Changing an antibody Fv against a Microbacterium Vgr protein

The starting design is an antibody Fv, with a heavy chain (HC) and a light chain (LC), set against a Gp5/type VI secretion system Vgr protein OB-fold domain-containing protein from Microbacterium. All structures and binding effects here are computed, not measured.

Target: MPLHRATVLDSADPLGLGRLSVDVPSVGVASIWALPVIPFGARRHRPPEPGTAVWIEFEEGDLSRPVVLGTIPTPE

Starting design: VH: QVQLQQSGTELMRPGASVKISCKAFGYNVTDSAMNWMKQRPGQGLDWIGYILYENDKTTNNRKFKGKATLTVDRSSSTAYMELSSLTSEDSAVYYCARMLLSRVYFDYWGQGTLVTVSA VL: DIVLTQSPTYLAVSLGQRATISCRASESASSGSANYLHWYQQKPGQPPKLLIYRASNLESGIPARFSGSGSRTDFTLTINPVETDDVATYYCQQVRSQPFTFGSGTKLEIK

The predicted pose of the binder on its target:
């Protein structure tokens, strides 16, 4: 199951589904809306800013089904 | 090969209801929405709304609230739009268009269904 | 509702020249780093056909002589060079905010 690095473009989901728009250069897919994983018991928090690096996967390898797994942390 | 095939021309009387179909071919509909548009002769396009195949969630333009009812049949990959209480203002060509949920644009359109409402 | 105003309404261009169509939004059609403005071509008796998505991305199978640019409230569709097959009506569409809306259209003719 390959992970892909992606960059957040926007969080204002026009369909109101709580998704993030991302660019995924490793597979040549731009500006796709991906559903984030929310850990059990997680509090609602601010969406990541545009430019945030994230990890994504595709459900069953389907490029139309991206899922955001979390942010790629940056060292301080 | 992605294709959307709409039902044929409808000749209707005022006050009646009509149900238009849009059958999808060549892709898995579960990760998509079906949008509907109205275009009166020689005029622009009005967005009516969409329906999600996965959970039947609909969103309608308030301009068409109470006029248009959107449904889907996942087993036949067919979307439907019912127009109620028809008037001459409802005479138009109606289009269905696919929207993949991961992408918010209308990449494939049906051929259109002409609805004519006359006395 | 976001109103999209296209100009010009009618455009006559010589074969081989550049056509430029403007779409102005009453509110921003952009958010974050993304544009939510699309362009469609419609020929008589046919459904609209997607040309450009998210302001500047060329849809698969569309000739490279079509291009799009702009952000926020000002967007442009460019056809260069114009060919006879390009005679059609062109619509912009925003999907930034519901209800999704279309521009009033620009009819392109060859002079």
């Amino acid at each position: 199951m390959p992970l892909h690095r992606a960059t957040v473009l926007d969080s204002a989901d026009p369909l109101g589904l709580g998704r993030l728009s991302v660019d995924v250069p490793s597979v040549g897919v731009a500006s796709i809306w991906a559903l984030p994983v929310i850990p059990f018991g997680a509090r609602r928090h601010r969406p990541p800013e545009p430019g945030t690096a994230v990890w994504i996967e595709f459900e069953e390898g389907d490029l139309s089904r991206p899922v955001v797994l979390g942010t790629i942390p940056t060292p301080e | 090969q992605v294709q959307l095939q709409q039902s044929g021309t409808e000749l209707m009387r005022p006050g009646a209801s009509v149900k238009i179909s849009c059958k999808a071919f060549g892709y898995n509909v579960t990760d998509s929405a079906m949008n509907w548009m109205k275009q009166r002769p020689g005029q622009g396009l009005d967005w009516i709304g969409y329906i999600l195949y996965e959970n039947d969630k609909t969103t309608n333009n308030r301009k068409f609230k109470g006029k248009a009812t959107l449904t889907v049949d996942r087993s036949s990959s067919t979307a439907y739009m019912e127009l109620s209480s028809l008037t001459s203002e409802d005479s138009a060509v109606y289009y269905c268009a696919r929207m993949l949920l991961s992408r918010v644009y209308f990449d494939y359109w049906g051929q259109g269904t002409l609805v004519t409402v006359s006395a | 509702d976001i109103v999209l105003t296209q100009s010009p309404t009618y455009l006559a261009v010589s074969l081989g020249q550049r056509a430029t169509i403007s779409c102005r939004a009453s509110e921003s059609a952009s958010s974050g780093s993304a544009n939510y403005l699309h362009w469609y071509q419609q020929k008589p008796g046919q459904p609209p056909k997607l040309l450009i998505y998210r302001a500047s991305n060329l849809e698969s199978g569309i000739p490279a002589r079509f291009s799009g640019s702009g952000s926020r409230t000002d967007f442009t569709l460019t056809i260069n060079p114009v060919e006879t097959d390009d005679v059609a009506t062109y619509y912009c569409q925003q999907v930034r905010s519901q209800p999704f809306t279309f521009g009033s259209g620009t009819k392109l003719e060859i002079k």

Numbering is sequential along each chain. CDR-L1 lies along target Leu9 and Asp10, while CDR-H3 makes backbone hydrogen bonds to target Arg19 and Trp33. HC Tyr50, Met99 and Val104 gather around target Leu15, and HC Asp31 forms a salt bridge with target Arg65. Each mutant is compared with the parent, the leading design at that point.

What does HC Lys57Leu do to predicted affinity?

Result: It leaves it about unchanged. Lysine and leucine both just graze target Leu17 from CDR-H2, so the charge seems to matter little. The parent stays.

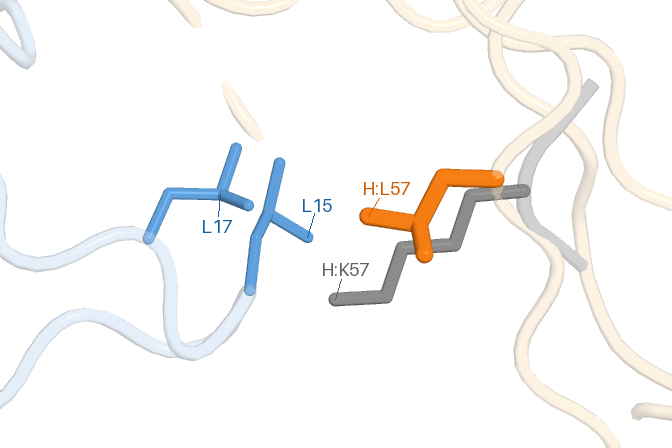
HC Lys57Leu near target Leu15 and Leu17, with the old side chain gray, the new one orange and target residues blue, as in all close-ups. These views use one predicted model apiece and draw its polar contacts as dashes; the discussion ignores those that don't recur across predictions.

Would swapping in LC Tyr36Ile be an upgrade for binding?

Result: No, a predicted downgrade, so it is dropped. This CDR-L1 tyrosine hydrogen-bonds to target Asp10 and rests against Asp10, Pro14 and Trp33. Isoleucine, with neither ring nor hydroxyl, only brushes Asp10. A new hydrogen bond from LC Ser33 to the target Leu9 backbone does not compensate.

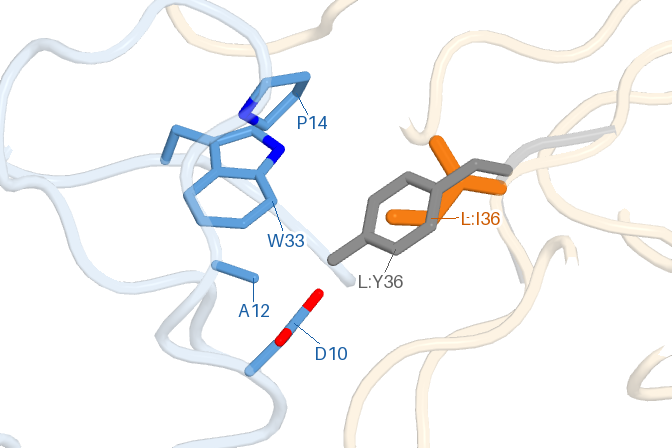
LC Tyr36Ile with target Asp10, Pro14 and Trp33.

Is LC Phe100Leu expected to enhance or reduce affinity?

Result: It is expected to reduce it sharply, and is discarded. The mutant cannot be placed reliably on the target. The phenylalanine's light touch on target Pro14 and Leu15 hardly explains this; its ring may support CDR-L3 or the pairing of the chains.

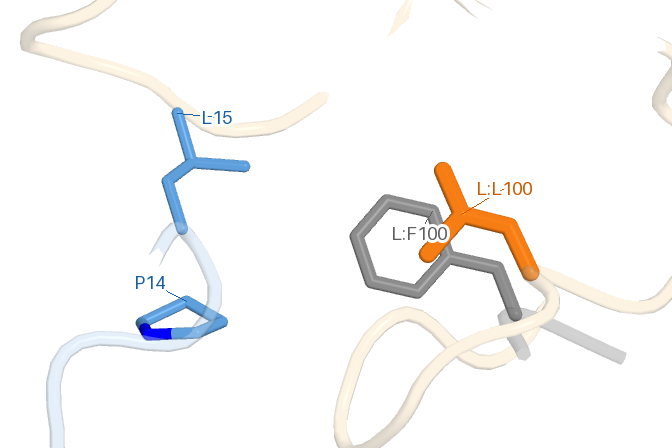
LC Phe100Leu with target Pro14 and Leu15.

How does predicted affinity respond to LC Arg54Leu?

Result: It hardly moves, and the parent stands. In CDR-L2, leucine still leans on target Ser31 but loses arginine's hydrogen bond to that residue's backbone. HC Val104 also loses contact with target Pro14. Neither loss appears costly here.

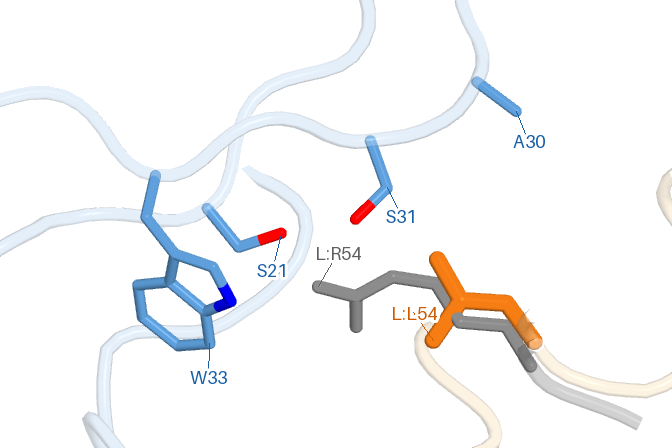
LC Arg54Leu with target Ala30, Ser31 and Trp33.

Suppose LC Gln98Tyr goes in. Is that an upgrade?

Result: No, a severe predicted downgrade, and it is dropped. Glutamine hydrogen-bonds from CDR-L3 to the target Pro14 backbone, whereas the mutant yields no dependable complex. A bulky, rigid ring may be unable to fit where the flexible amide does.

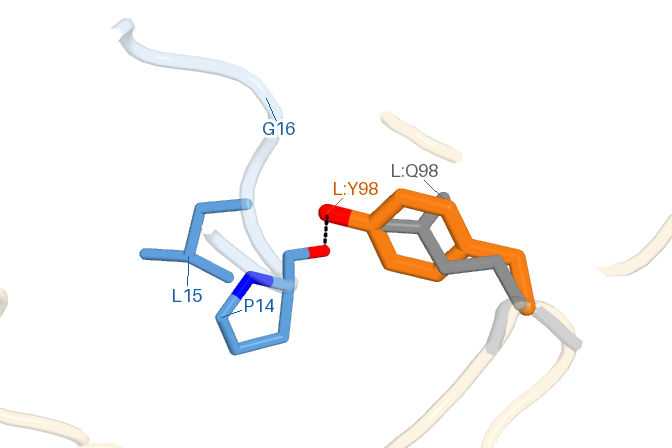
LC Gln98Tyr with target Pro14, Leu15 and Gly16.

Should we expect HC Leu101Tyr to be affinity-enhancing or affinity-reducing?

Result: It is expected to be strongly reducing, and is set aside. This CDR-H3 leucine bonds to target Arg19 through its backbone, which tyrosine could also do. Yet the mutant's placement is uncertain, perhaps because the larger side chain crowds the site.

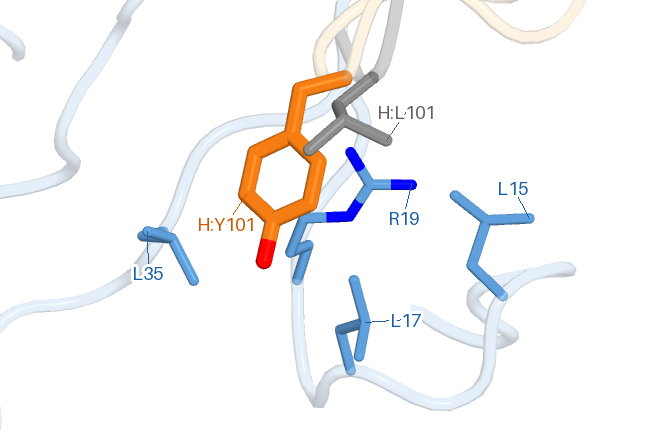
HC Leu101Tyr with target Leu15, Leu17, Arg19 and Leu35.

What happens to predicted affinity with HC Ser102Tyr?

Result: It stays about level, so serine remains. Tyrosine keeps CDR-H3's backbone-to-backbone hydrogen bond with target Trp33 and the contact with Pro66, and also reaches target Ile32 and Ser64. The ring finds room, but added contact alone brings no clear benefit.

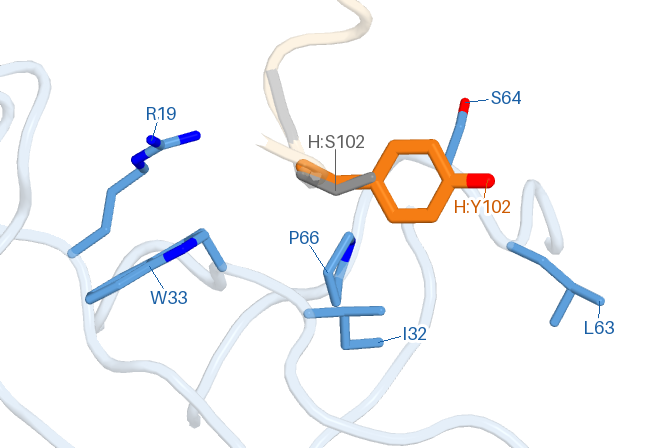
HC Ser102Tyr with target Ile32, Trp33, Ser64 and Pro66.

Would HC Val104Lys be an upgrade?

Result: No, a large predicted downgrade, and it is discarded. This CDR-H3 valine nestles against target Pro14 and Leu15; with lysine, no trustworthy arrangement emerges. A long, charged side chain probably suits that nonpolar patch poorly.

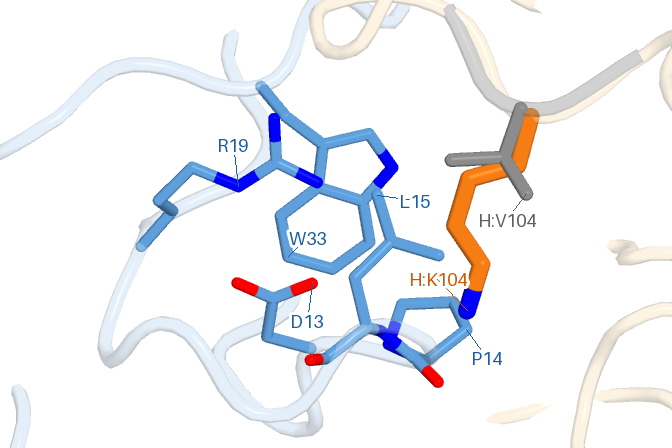
HC Val104Lys laid onto the parent's pose, with target Pro14, Leu15, Arg19 and Trp33.

Is HC Lys57Tyr expected to strengthen or weaken binding?

Result: It is expected to weaken it, so lysine stays. Tyrosine loses the faint touch on target Leu17 that lysine and leucine share, and finds no lasting replacement. So small a loss does not readily explain the decline.

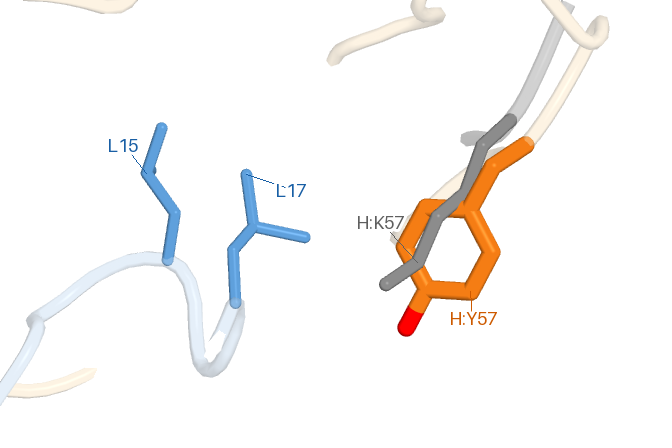
HC Lys57Tyr with target Leu15 and Leu17.

What does HC Ser102Asp do to predicted affinity?

Result: It lowers it, and is dropped. The backbone bond to target Trp33 and the contact with Pro66 both persist, so contacts do not explain the fall. A negative charge may be unwelcome beside nonpolar target Ile32 and Pro66, where serine and tyrosine are tolerated.

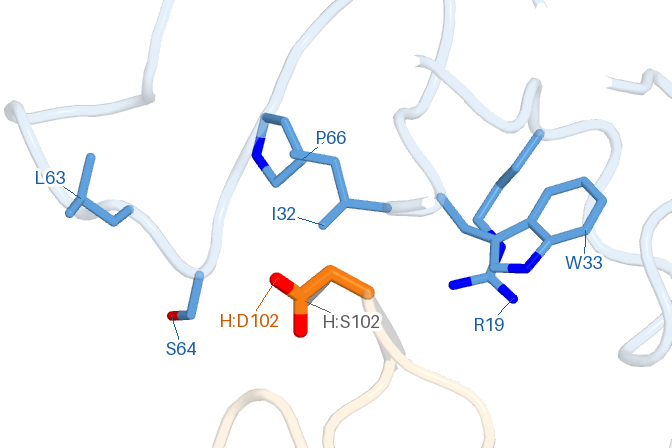
HC Ser102Asp with target Ile32, Trp33, Ser64 and Pro66.

Suppose we swap in LC Ser33Ile. Is binding upgraded?

Result: No, the prediction is more of a wash, and the parent stays. In CDR-L1, isoleucine keeps serine's backbone-to-backbone bond and contact with target Leu9. It also reaches target Pro50, without a clear payoff.

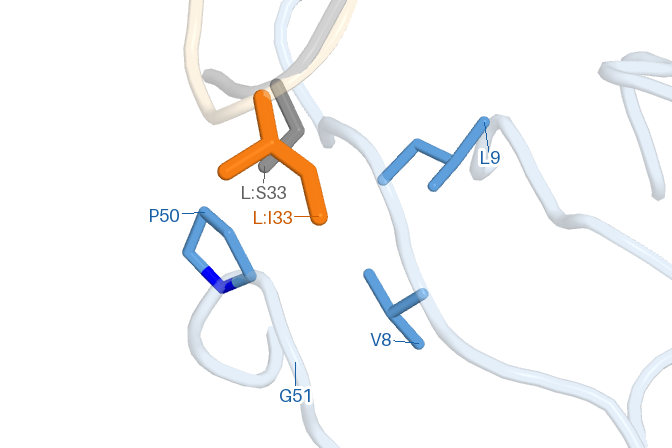
LC Ser33Ile with target Val8, Leu9 and Pro50.

Is HC Thr30Leu expected to enhance or reduce affinity?

Result: It is expected to do neither, so threonine stays. Neither side chain engages the target consistently from this CDR-H1 position, which probably leaves little to gain or lose.

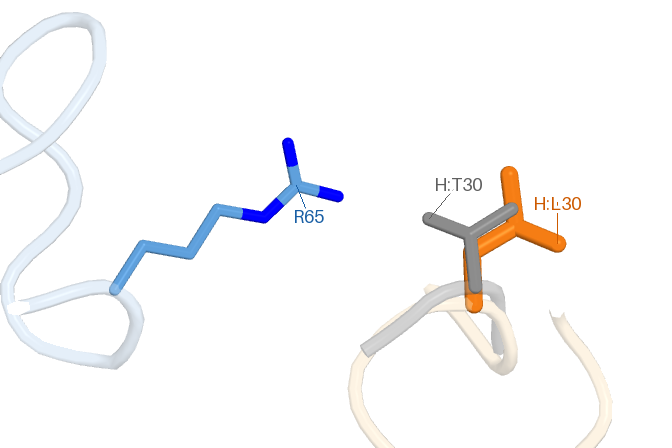
HC Thr30Leu with target Arg65.

Where does LC Ala34Leu take predicted affinity?

Result: It raises it, and this mutant becomes the parent. Alanine only skims target Leu9 and Asp10 from CDR-L1, while leucine settles against both. The longer nonpolar side chain probably fills space that a methyl group leaves open.

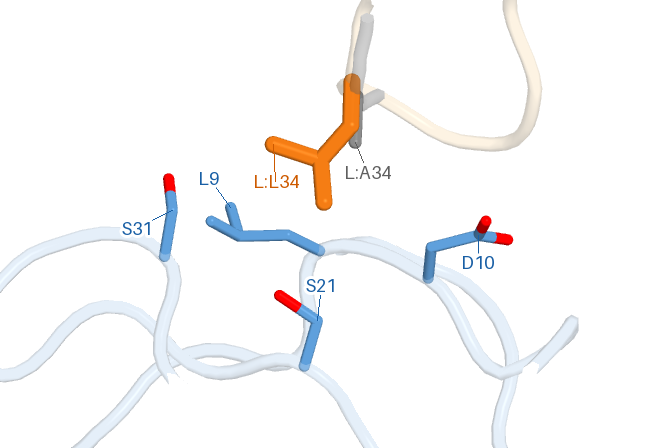
LC Ala34Leu with target Leu9, Asp10, Ser21 and Ser31.

Would LC Tyr36Gly be an upgrade on this parent?

Result: No, a predicted downgrade, so tyrosine stays. Glycine gives up the hydrogen bond to target Asp10 and the contacts with Asp10, Pro14 and Trp33. HC Val104 and LC Leu34 now meet target Trp33, and LC Arg54 picks up a bond to the target Ser31 backbone, but LC Leu34 leaves target Leu9. As with isoleucine, the neighbors seem unable to replace the tyrosine.

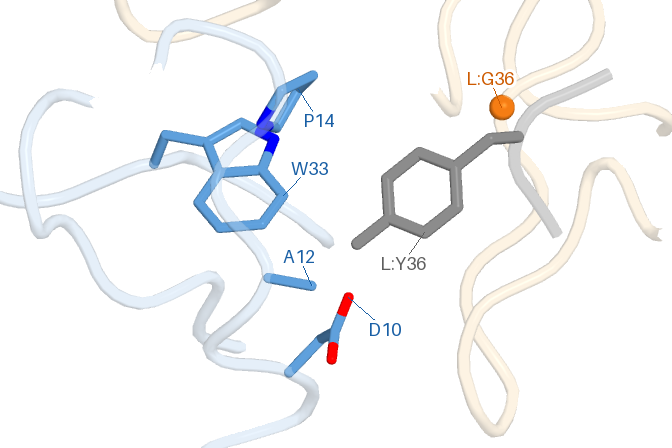
LC Tyr36Gly with target Asp10, Pro14 and Trp33.

Should LC Ser33Leu be expected to enhance or reduce affinity?

Result: It is expected to enhance it, and is carried forward with LC Leu34. Leucine keeps the backbone bond and contact with target Leu9 and adds target Pro50. Isoleucine reaches the same residues without a gain, so contacts do not explain the difference. Leucine's shape may fit better, or the neighboring LC Leu34, absent from the isoleucine mutant, may help.

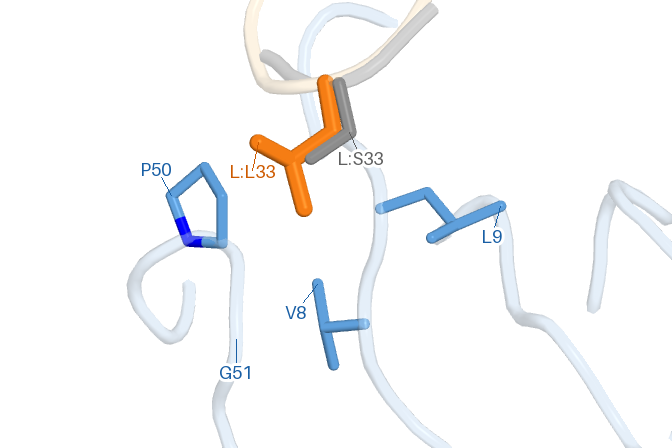
LC Ser33Leu with target Val8, Leu9 and Pro50.

What does HC Ser102Ile do to predicted affinity?

Result: It raises it, and the change joins both leucines in the parent. Serine by now offers only its backbone bond to target Trp33. Isoleucine keeps this and fits against target Ile32, Ser64 and Pro66, while HC Asp31 gains a hydrogen bond to target Ser64. A compact nonpolar side chain may suit this patch better than tyrosine or aspartate, although those are tested on the starting design.

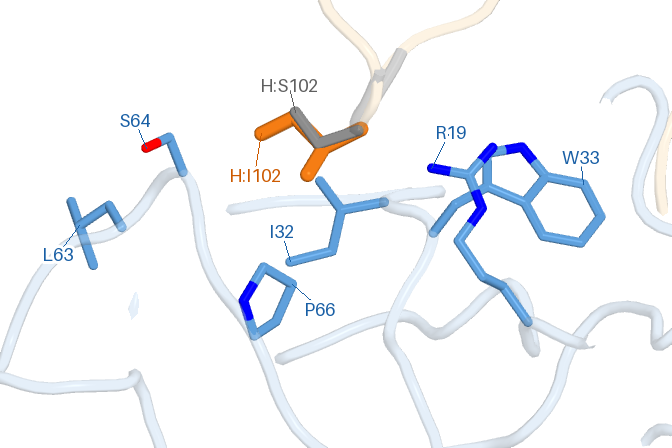
HC Ser102Ile with target Ile32, Trp33, Ser64 and Pro66.

Suppose HC Arg103His is swapped in. Is that an upgrade?

Result: No, a predicted wash, so arginine stays. From CDR-H3, arginine grazes target Val29, Ala30 and Ile32, and histidine grazes target Ser31 and Ile32. One weak set of contacts seems as good as the other.

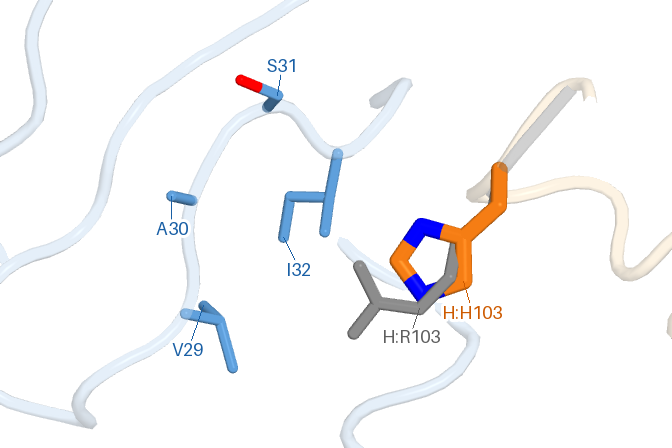
HC Arg103His with target Val29, Ala30, Ser31 and Ile32.

The best design overall carries LC Ser33Leu + LC Ala34Leu + HC Ser102Ile. It is predicted to bind far better than the starting design, and its interface is modelled with confidence.

Final design: VH: QVQLQQSGTELMRPGASVKISCKAFGYNVTDSAMNWMKQRPGQGLDWIGYILYENDKTTNNRKFKGKATLTVDRSSSTAYMELSSLTSEDSAVYYCARMLLIRVYFDYWGQGTLVTVSA VL: DIVLTQSPTYLAVSLGQRATISCRASESASSGLLNYLHWYQQKPGQPPKLLIYRASNLESGIPARFSGSGSRTDFTLTINPVETDDVATYYCQQVRSQPFTFGSGTKLEIK

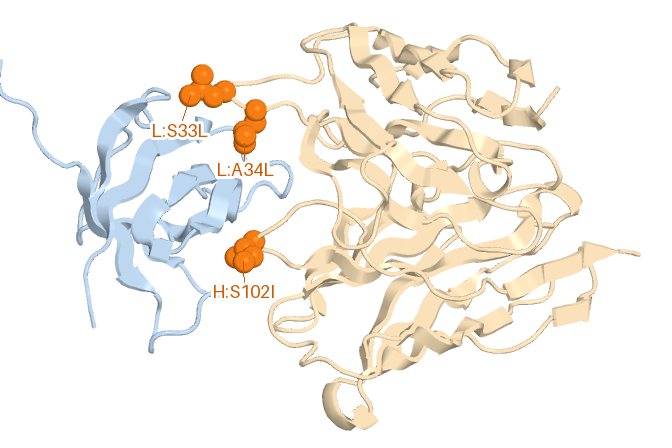
The whole final complex, with the target pale blue, the binder pale orange and side chains that differ from the start as orange spheres.

For this target, the predictions favor nonpolar side chains of moderate size built around preserved hydrogen bonds. Leucines at LC 33 and 34 cover target Leu9, Asp10 and Pro50, and isoleucine at HC 102 covers target Ile32, Ser64 and Pro66. The backbone bonds to target Leu9 and Trp33 persist beneath them.

The predictions also favor keeping LC Tyr36, with its hydroxyl for target Asp10 and its ring for Pro14 and Trp33. Around target Pro14, Leu15 and Arg19, they favor the amide of LC Gln98, the ring of LC Phe100 and the aliphatic HC Leu101 and Val104, though each is tested against just one alternative. HC Tyr50 and Met99 on target Leu15, and HC Asp31 on target Arg65, contribute contacts but go untested. The changes tried at HC 30, HC 103 and LC 54 matter little.

What the predictions disfavor is aspartate at HC 102, lysine at HC 104, tyrosine at HC 57, HC 101 or LC 98, and loss of the aromatic ring at LC 36 or LC 100.